Interviewer: What surface of the target does this binder cover?

Designer: A helical face of PhoU, a phosphate transport accessory protein from Acidobacteriota, where a hydrophobic stretch lies beside charged side chains. Every structure and binding effect here is inferred by computation, not observed.

Interviewer: The target sequence is: MERRFEQDLESLAERVQHLGGLVERAIGRSIRALVERDEAAARAVIEGDAEIDAVELEIDQLAMQILARYQLAGRDLRFVTTAMKITPDLERIADHAVNVSERALEMLQEPPLKAVVDLKVMARRAQEMVRAALDAFVRRDAEAARAVIQMDDEVDAMTVNLFRSLLSYMLEDPKTITRSIRLTFTGKYFERIADQAVNIAELIVYMVEGRVIKHAQASPPAG

The starting design, an 82-residue minibinder, is: RRRRRRRRNEEEQREIAREFLREFFRQLKEFSRGLPPDFRRKLRRLVDSYEPRLPRVDSSDELEEAIREFARALAEIIREEQ

Predicted starting complex, target first:
Amino acid sequence: MERRFEQDLESLAERVQHLGGLVERAIGRSIRALVERDEAAARAVIEGDAEIDAVELEIDQLAMQILARYQLAGRDLRFVTTAMKITPDLERIADHAVNVSERALEMLQEPPLKAVVDLKVMARRAQEMVRAALDAFVRRDAEAARAVIQMDDEVDAMTVNLFRSLLSYMLEDPKTITRSIRLTFTGKYFERIADQAVNIAELIVYMVEGRVIKHAQASPPAG
Amino acid sequence: RRRRRRRRNEEEQREIAREFLREFFRQLKEFSRGLPPDFRRKLRRLVDSYEPRLPRVDSSDELEEAIREFARALAEIIREEQ
């Protein structure tokens, strides 16, 4: 019983890691689509969204099966419910990677922009945050999760610097204005990916450090 | 689920567009403080004409059109100052 339960929890964690891997690769491909103008990478992200949806359903089903089979309490209950809460955040990250890839396809019709280099750095930081958050989930490591939350300040700073670089490029060559604005908007998707990674990390901190016993407040009985 | 997710993504995209345009206009105003007075005035007028539109950006098509209009006007101002 305890052995089978532990195996089921390991399977759930493995499925979440698998989903995270798919999402992380989608981010990487979206970056390559923009920076290297790689049409095949962009299309792979867009087409791969269905697999991500399927794995999300598998995680929900496995989590529900675990909840139905076992009497869970405390940290094990929080682990299973957190796995279920992480999957929508990962799905949103994948949607942002699709949005980036769609913008990359549009930009193939126009000459390349220098500013894409600045975006690459921000995008790789967002990818690192997603990876670190999922590693923290599997290891049940609140300190690792807190480290992910702190990385968000760097992404925020990169966003401001991207705007400044963009405005400078526009003044140098007004022909680049439309493309530069689109690239800045694409950068916003990576900022949102980082935000989602922070959300995941916050869930992990609560998963590990949540309340074991609720004595704080009893709601008054309804009428 | 895919329909609810699609609607959430569309609303999120509109929110992102509004945040982007607010931040972009803010950065442009800050940047304009270092420009010659006539150039700064033209940029201020351009931003002021577009800022009231931000709450009304409801679709990707509207966003794309607004960006194109803004970009053409900005390019004209920059060319006139060169």

All mutations are in the binder, and each variant is compared with the reference, the best design so far. Take E23D/R79Y. E23, in the first helix, rests against target F163, while R79, in the third, has no steady partner. Is predicted binding unaffected?

Designer: No, it is predicted to rise, and this becomes the reference. D23 keeps the F163 contact and adds a salt bridge to target K188, while Y79 lies against target P174. Either the new charge pair or the ring could be responsible.

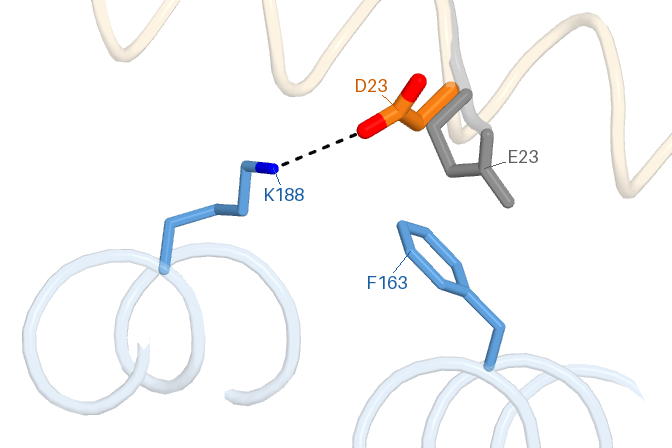
E23D with target F163 and K188, showing the old side chain in gray, the new in orange and target residues in blue. Dashes in these pictures mark polar contacts in a single prediction; the text counts only contacts that most of the models share.

Interviewer: In R5Y/Q13L/A17M/F39V, loop residue R5 starts out salt-bridged to target D49, D53, E91 and D95. Q13 hydrogen-bonds to target N99 and Y189, A17 touches target F185, and F39 target L171. Does the variant bind less or more avidly in the model?

Designer: Far less avidly. Y5 only grazes the acidic patch, L13 trades hydrogen bonds for nonpolar contacts, M17 stays on F185 and V39 loses L171. Removing the positive charge is a likely cost, though it isn't isolated.

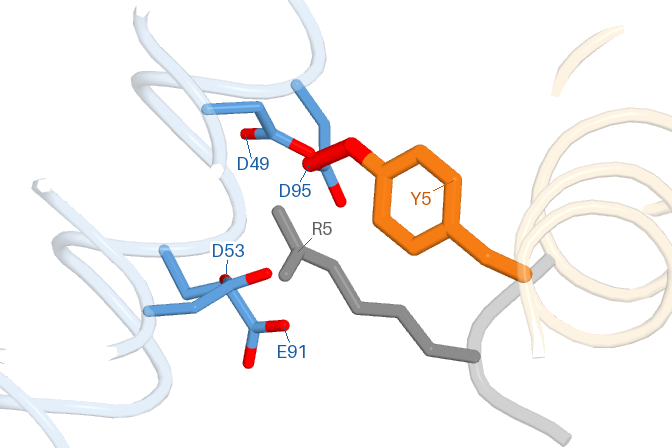
R5Y with target D49, D53, E91 and D95.

Interviewer: E19 pairs with target K188 and R192, and F31 sits against target L167 and L171. Does E19P/F31Y reduce predicted affinity?

Designer: Yes, sharply, and no reliable pose emerges. Proline removes the charge and can disrupt the first helix, while tyrosine brings a hydroxyl to a greasy patch. Either might be to blame.

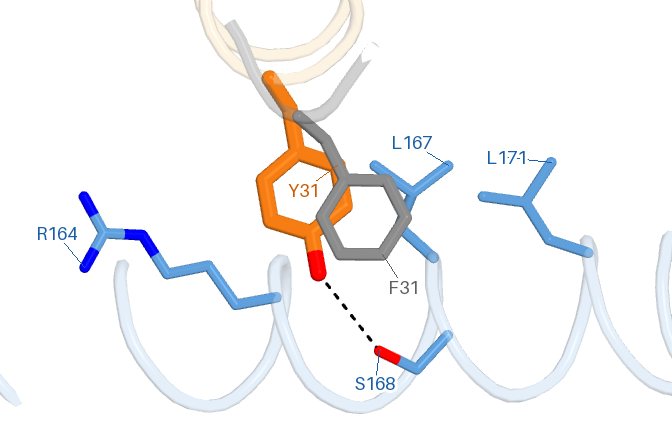
F31Y with target R164, L167, S168 and L171.

Interviewer: R5M/R68K changes the arginine at the acidic patch and another that sits near target R182. Is it true that modelled binding stays the same?

Designer: No, it drops. M5 finds no lasting partner, and binder R8 loses its bridge to target E91. K68 still places a positive charge near R182, so the lost salt bridges are the likelier cause.

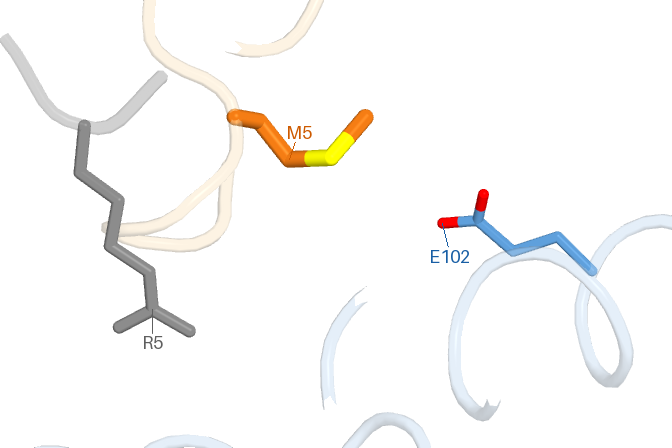
R5M with target E102, the old binder laid onto the new pose.

Interviewer: E19W/F31K replaces the glutamate facing target K188 and R192 and the ring on the target's leucines. Should we expect weaker or stronger binding?

Designer: Far weaker, with no dependable placement predicted. Tryptophan cannot form those salt bridges, and lysine puts a charge against hydrocarbon, so both plausibly mismatch their surroundings.

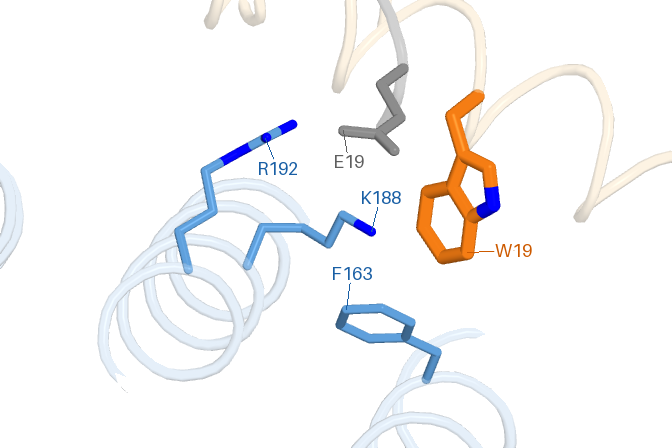
E19W with target F163, K188 and R192.

Interviewer: Loop residue R8 bridges to target E91 and D95, though it is also near target R92. A17 meets target F185, and L28 target L167. Does R8N/A17E/L28P lower computed affinity?

Designer: Yes, greatly. N8 and P28 lose their partners, E17 sets an acid against F185, and binder F24 slips off target M170 and I181. Proline may distort the first helix, but its share is unclear.

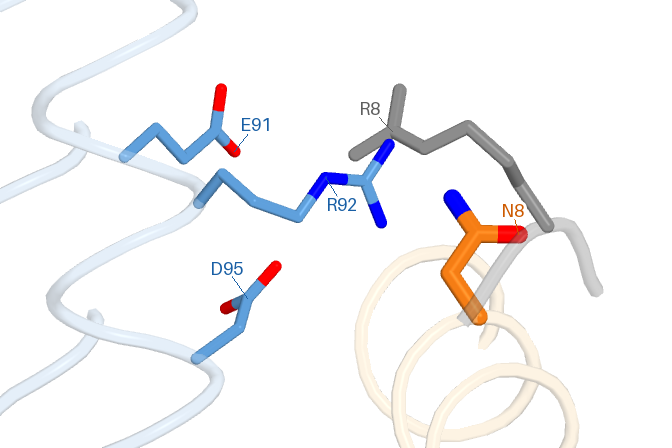
R8N with target E91, R92 and D95.

Interviewer: R8Y/E12Q/I78E changes that same arginine, along with E12, which skims target R92 and H96, and I78, which rests on target L171 and P174. Is predicted binding left intact?

Designer: No, it falls steeply, and the model cannot place the binder with confidence. Perhaps it suffers both from losing a charge at the acidic patch and from gaining one at a nonpolar site.

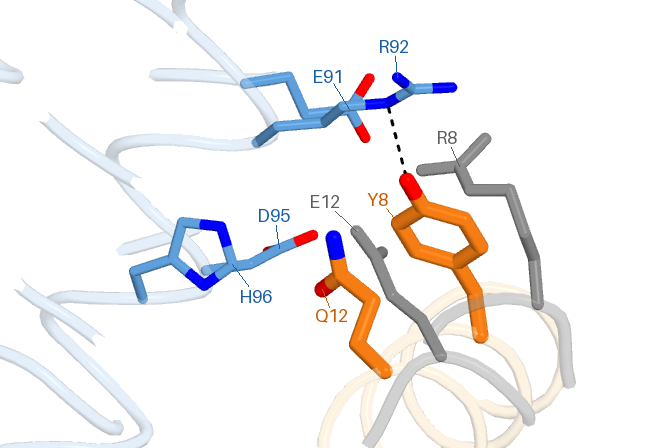
R8Y and E12Q with target E91, R92, D95 and H96.

Interviewer: In R26D/L35Y/L74F, neither R26 nor loop residue L35 has a steady target contact, while L74, in the third helix, touches target I177. Less or more avid, by prediction?

Designer: More avid, and it becomes the reference. Y35 reaches target L171, F74 spans target L167 and I177, and D26 stays out of contact. The pose shifts, bringing binder F20 against target Y189 and R192, and binder L21 against target F185. The larger rings may cover the hydrophobic stretch better, though no mutation can be credited alone.

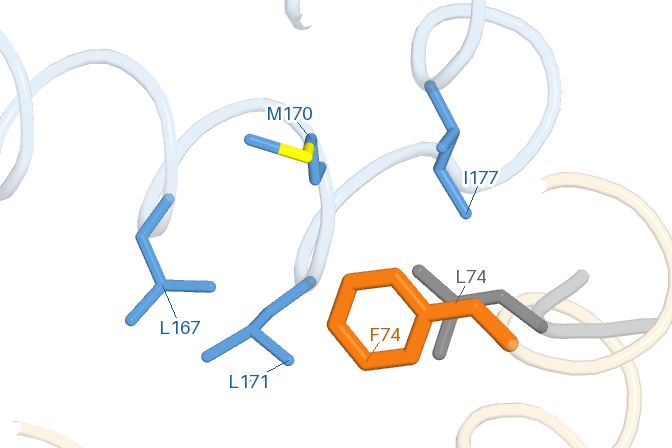
L74F with target L167, M170, L171 and I177.

Interviewer: Now R6 brushes target E102, E12 pairs with target R92, and E19 with target R192. F24 nestles among target F163, M170, I181 and T184. Does R6H/E12W/E19W/F24L reduce modelled affinity?

Designer: Yes, by a lot, leaving no trustworthy pose. Bulky neutral rings replace salt-bridging acids and a central side chain shrinks, so there are several possible causes.

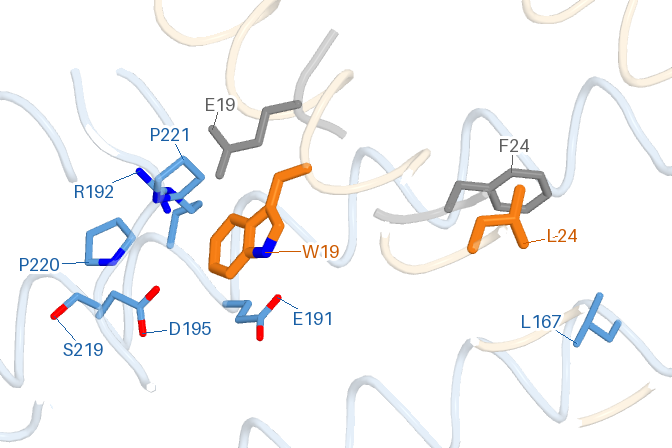
F24L and E19W with target L167, E191, R192, D195, S219, P220 and P221.

Interviewer: R6L/I16D/L28R/A71I changes R6 again, plus I16 against target R192, L28 against target F163 and L167, and A71 against target I177. Would predicted binding be unaffected?

Designer: No, it would drop heavily, and the binder's position becomes uncertain. Charges replace nonpolar side chains in the first helix, and isoleucine may crowd a space that suits alanine.

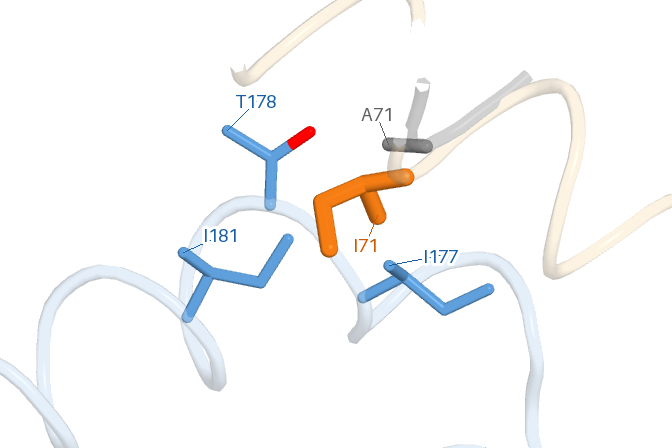
A71I with target I177, T178 and I181, the variant laid onto the earlier design's pose.

Interviewer: R7 has no regular target partner, and E12 has its bridge to target R92. Is R7E/E12A expected to bind less or more avidly?

Designer: Less avidly. Neither new residue engages the target. Binder F20 leaves target Y189 and R192, and L21 leaves target F185, although the loop gains some contacts. The missing bridge may matter, as may a new acid in a loop facing acidic surface.

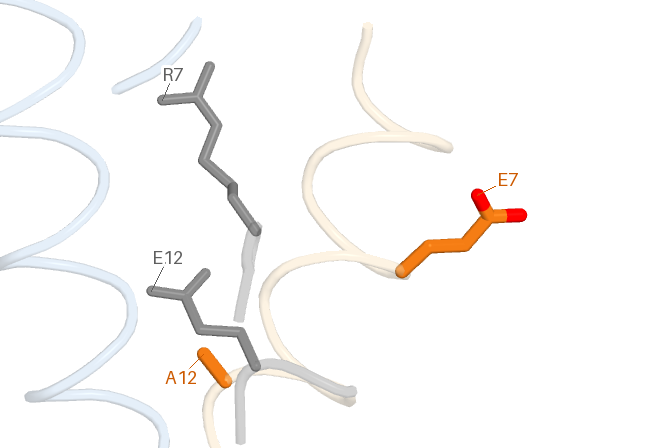
E12A and R7E, the old binder laid onto the new pose, with no target residue close enough to draw.

Interviewer: D23 pairs with target K188, F24 occupies its hydrophobic site around target F163, and F39 only grazes target L171. Does D23Q/F24M/F39W cost predicted affinity?

Designer: Yes, it does. The pose moves, and Q23 offers K188 a hydrogen bond in place of a salt bridge. M24 touches target F163, L166 and I181 but misses M170 and T184, while W39 remains marginal. The charge pair and the ring probably fit better.

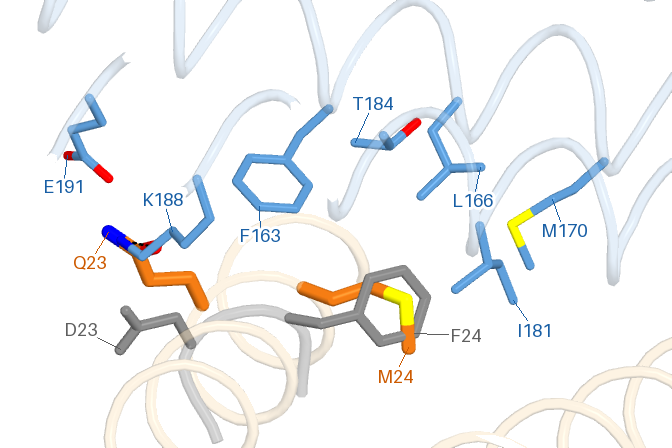
F24M and D23Q with target F163, L166, M170, I181, T184, K188 and E191.

Interviewer: In R4H/R6M/R7E/A75S, R4 and R7 have no steady partners, R6 skims target E102, and A75 skims target P174 and I177. Is it true that computed binding is unchanged?

Designer: No, it drops. The new loop residues stay unengaged and S75 remains peripheral, so their contacts explain little. The pose shifts, and binder F20 and L21 lose the same contacts as with R7E/E12A. A less positive loop might contribute.

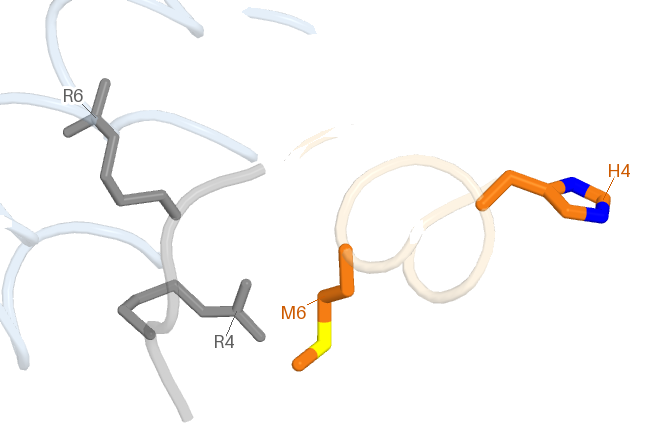
R6M and R4H, the old binder laid onto the new pose, with no target residue close enough to draw.

Interviewer: L21 leans on target F185, and I78 on target L171 and P174. Does the model have L21M/I78L binding more weakly or more tightly?

Designer: Far more weakly. M21 loses F185, and L78 meets target M170 instead of its former partners. Both remain hydrophobic, which suggests that shape matters at one or both sites.

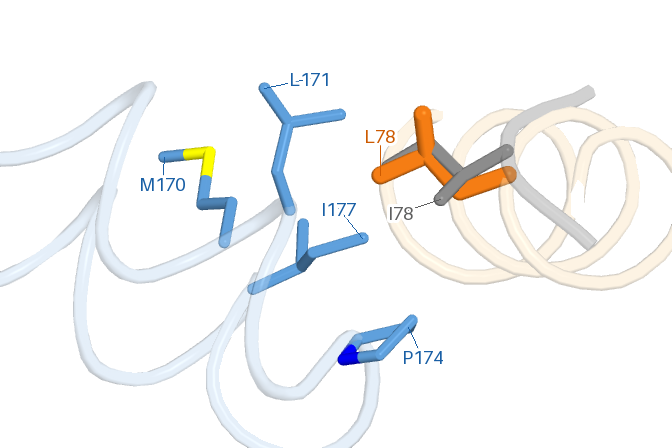
I78L with target M170, L171, P174 and I177.

Interviewer: F20 lies among target F185, K188, Y189 and R192, and F70 touches target I181. Does F20Y/F70W reduce predicted affinity?

Designer: Yes, markedly. In a shifted pose, Y20 sits toward target F163 and I181 and hydrogen-bonds to target T184. W70 keeps I181, but binder F24 loses it, and L28 loses F163. The extra bulk may unsettle neighbouring contacts more than a hydrogen bond can repay.

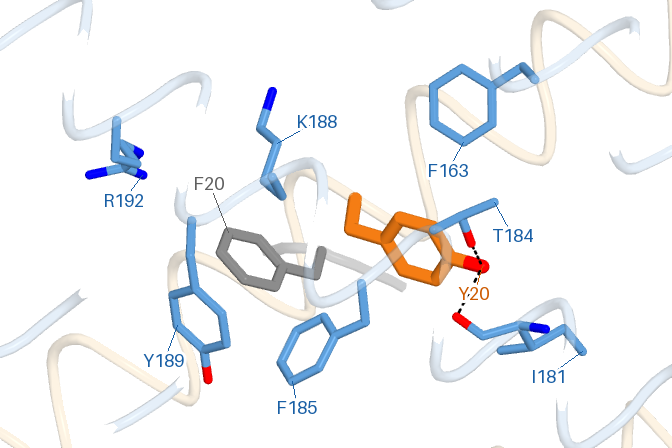
F20Y with target F163, I181, T184, F185, K188, Y189 and R192.

Interviewer: E19 forms a salt bridge with target R192, and E64, in the third helix, with target R182. Would E19H/E64Q leave expected binding as it is?

Designer: No, it would fall a long way, with no credible pose. Both replacements are polar but lack negative charge, suggesting that at least one of those bridges matters.

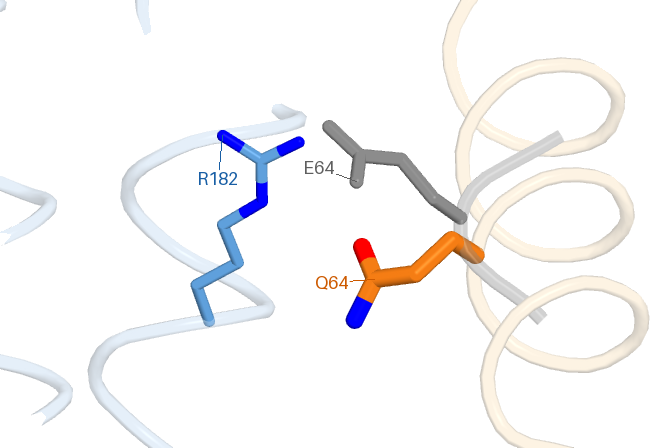
E64Q with target R182.

Interviewer: In R7G/I16M/Q27R/G34E, R7 and G34 have no stable target contact, I16 touches target R192, and Q27 target F163. Is modelled binding less or more avid?

Designer: More avid, so this becomes the reference. M16 lies against target H96 and Y189, R27 keeps F163, and G7 and E34 stay unengaged. Binder F74 loses target L167. Methionine's reach may help, or glutamate may steady the helix better than glycine, but the effects aren't separated.

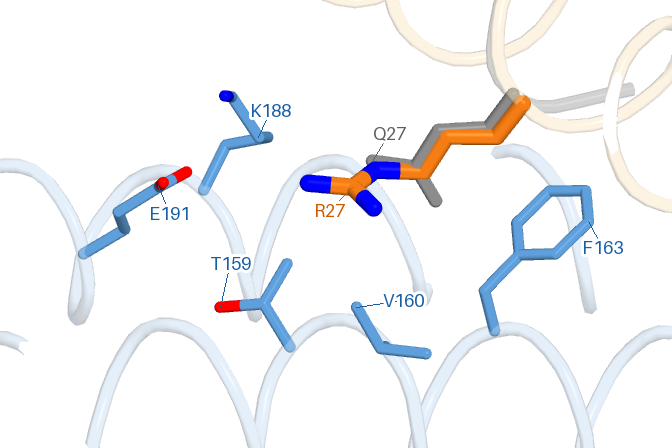
Q27R with target T159, V160, F163, K188 and E191.

Interviewer: D23 pairs with target K188, F31 now covers target F163, R164 and L167, and Y79 rests on target P174. Does D23Y/F31K/Y79F lower predicted affinity?

Designer: Yes, severely, and the model settles on no convincing pose. The variant gives up a salt bridge and puts lysine on a largely nonpolar patch beside an arginine, either of which could explain it.

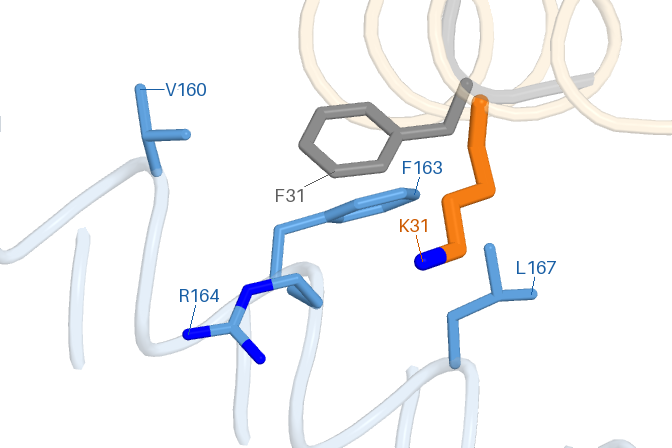
F31K with target V160, F163, R164 and L167, the variant laid onto the earlier design's pose.

Interviewer: Which design comes out best overall?

Designer: The one carrying E23D/R79Y, R26D/L35Y/L74F and R7G/I16M/Q27R/G34E. It is predicted to bind far better than the start, with a confidently modelled interface.

Its sequence is: RRRRRRGRNEEEQREMAREFLRDFFDRLKEFSREYPPDFRRKLRRLVDSYEPRLPRVDSSDELEEAIREFARAFAEIIYEEQ

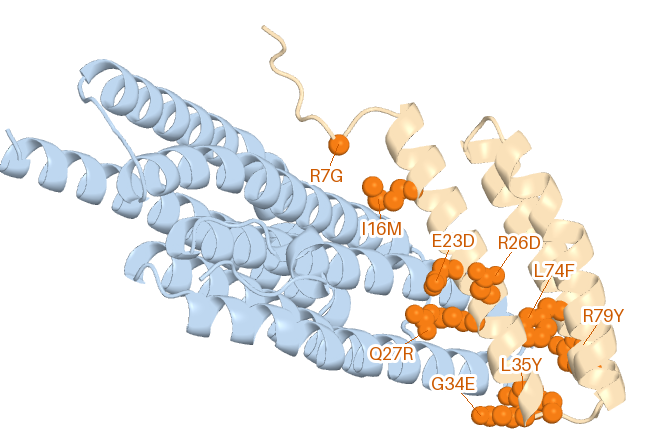
The final complex, with the target pale blue, the binder pale orange and side chains that differ from the start as orange spheres.

Interviewer: What does this target want from a binder?

Designer: The predictions favor a closely fitted hydrophobic face with matching charges around it. In the binder's first helix, F20, L21, F24, L28 and F31 cover target F163, L167, I181, F185 and Y189, with M16 reaching target H96. Binder Y35, F74, I78 and Y79 extend the cover over target L171, P174 and I177, while F70 and a small A71 meet target I181 and I177.

For charges, they favor arginine at binder position 5, facing target D53, E91 and D95, and acids at 19, 23 and 64, facing target R192, K188 and R182.

Since the mutations come in groups, each preference is an inference. Still, the predictions argue against neutralizing those pairs, putting proline in the first helix or placing charges on the hydrophobic face. They also caution against assuming that a similar side chain will fit where leucine, isoleucine or phenylalanine already sits snugly.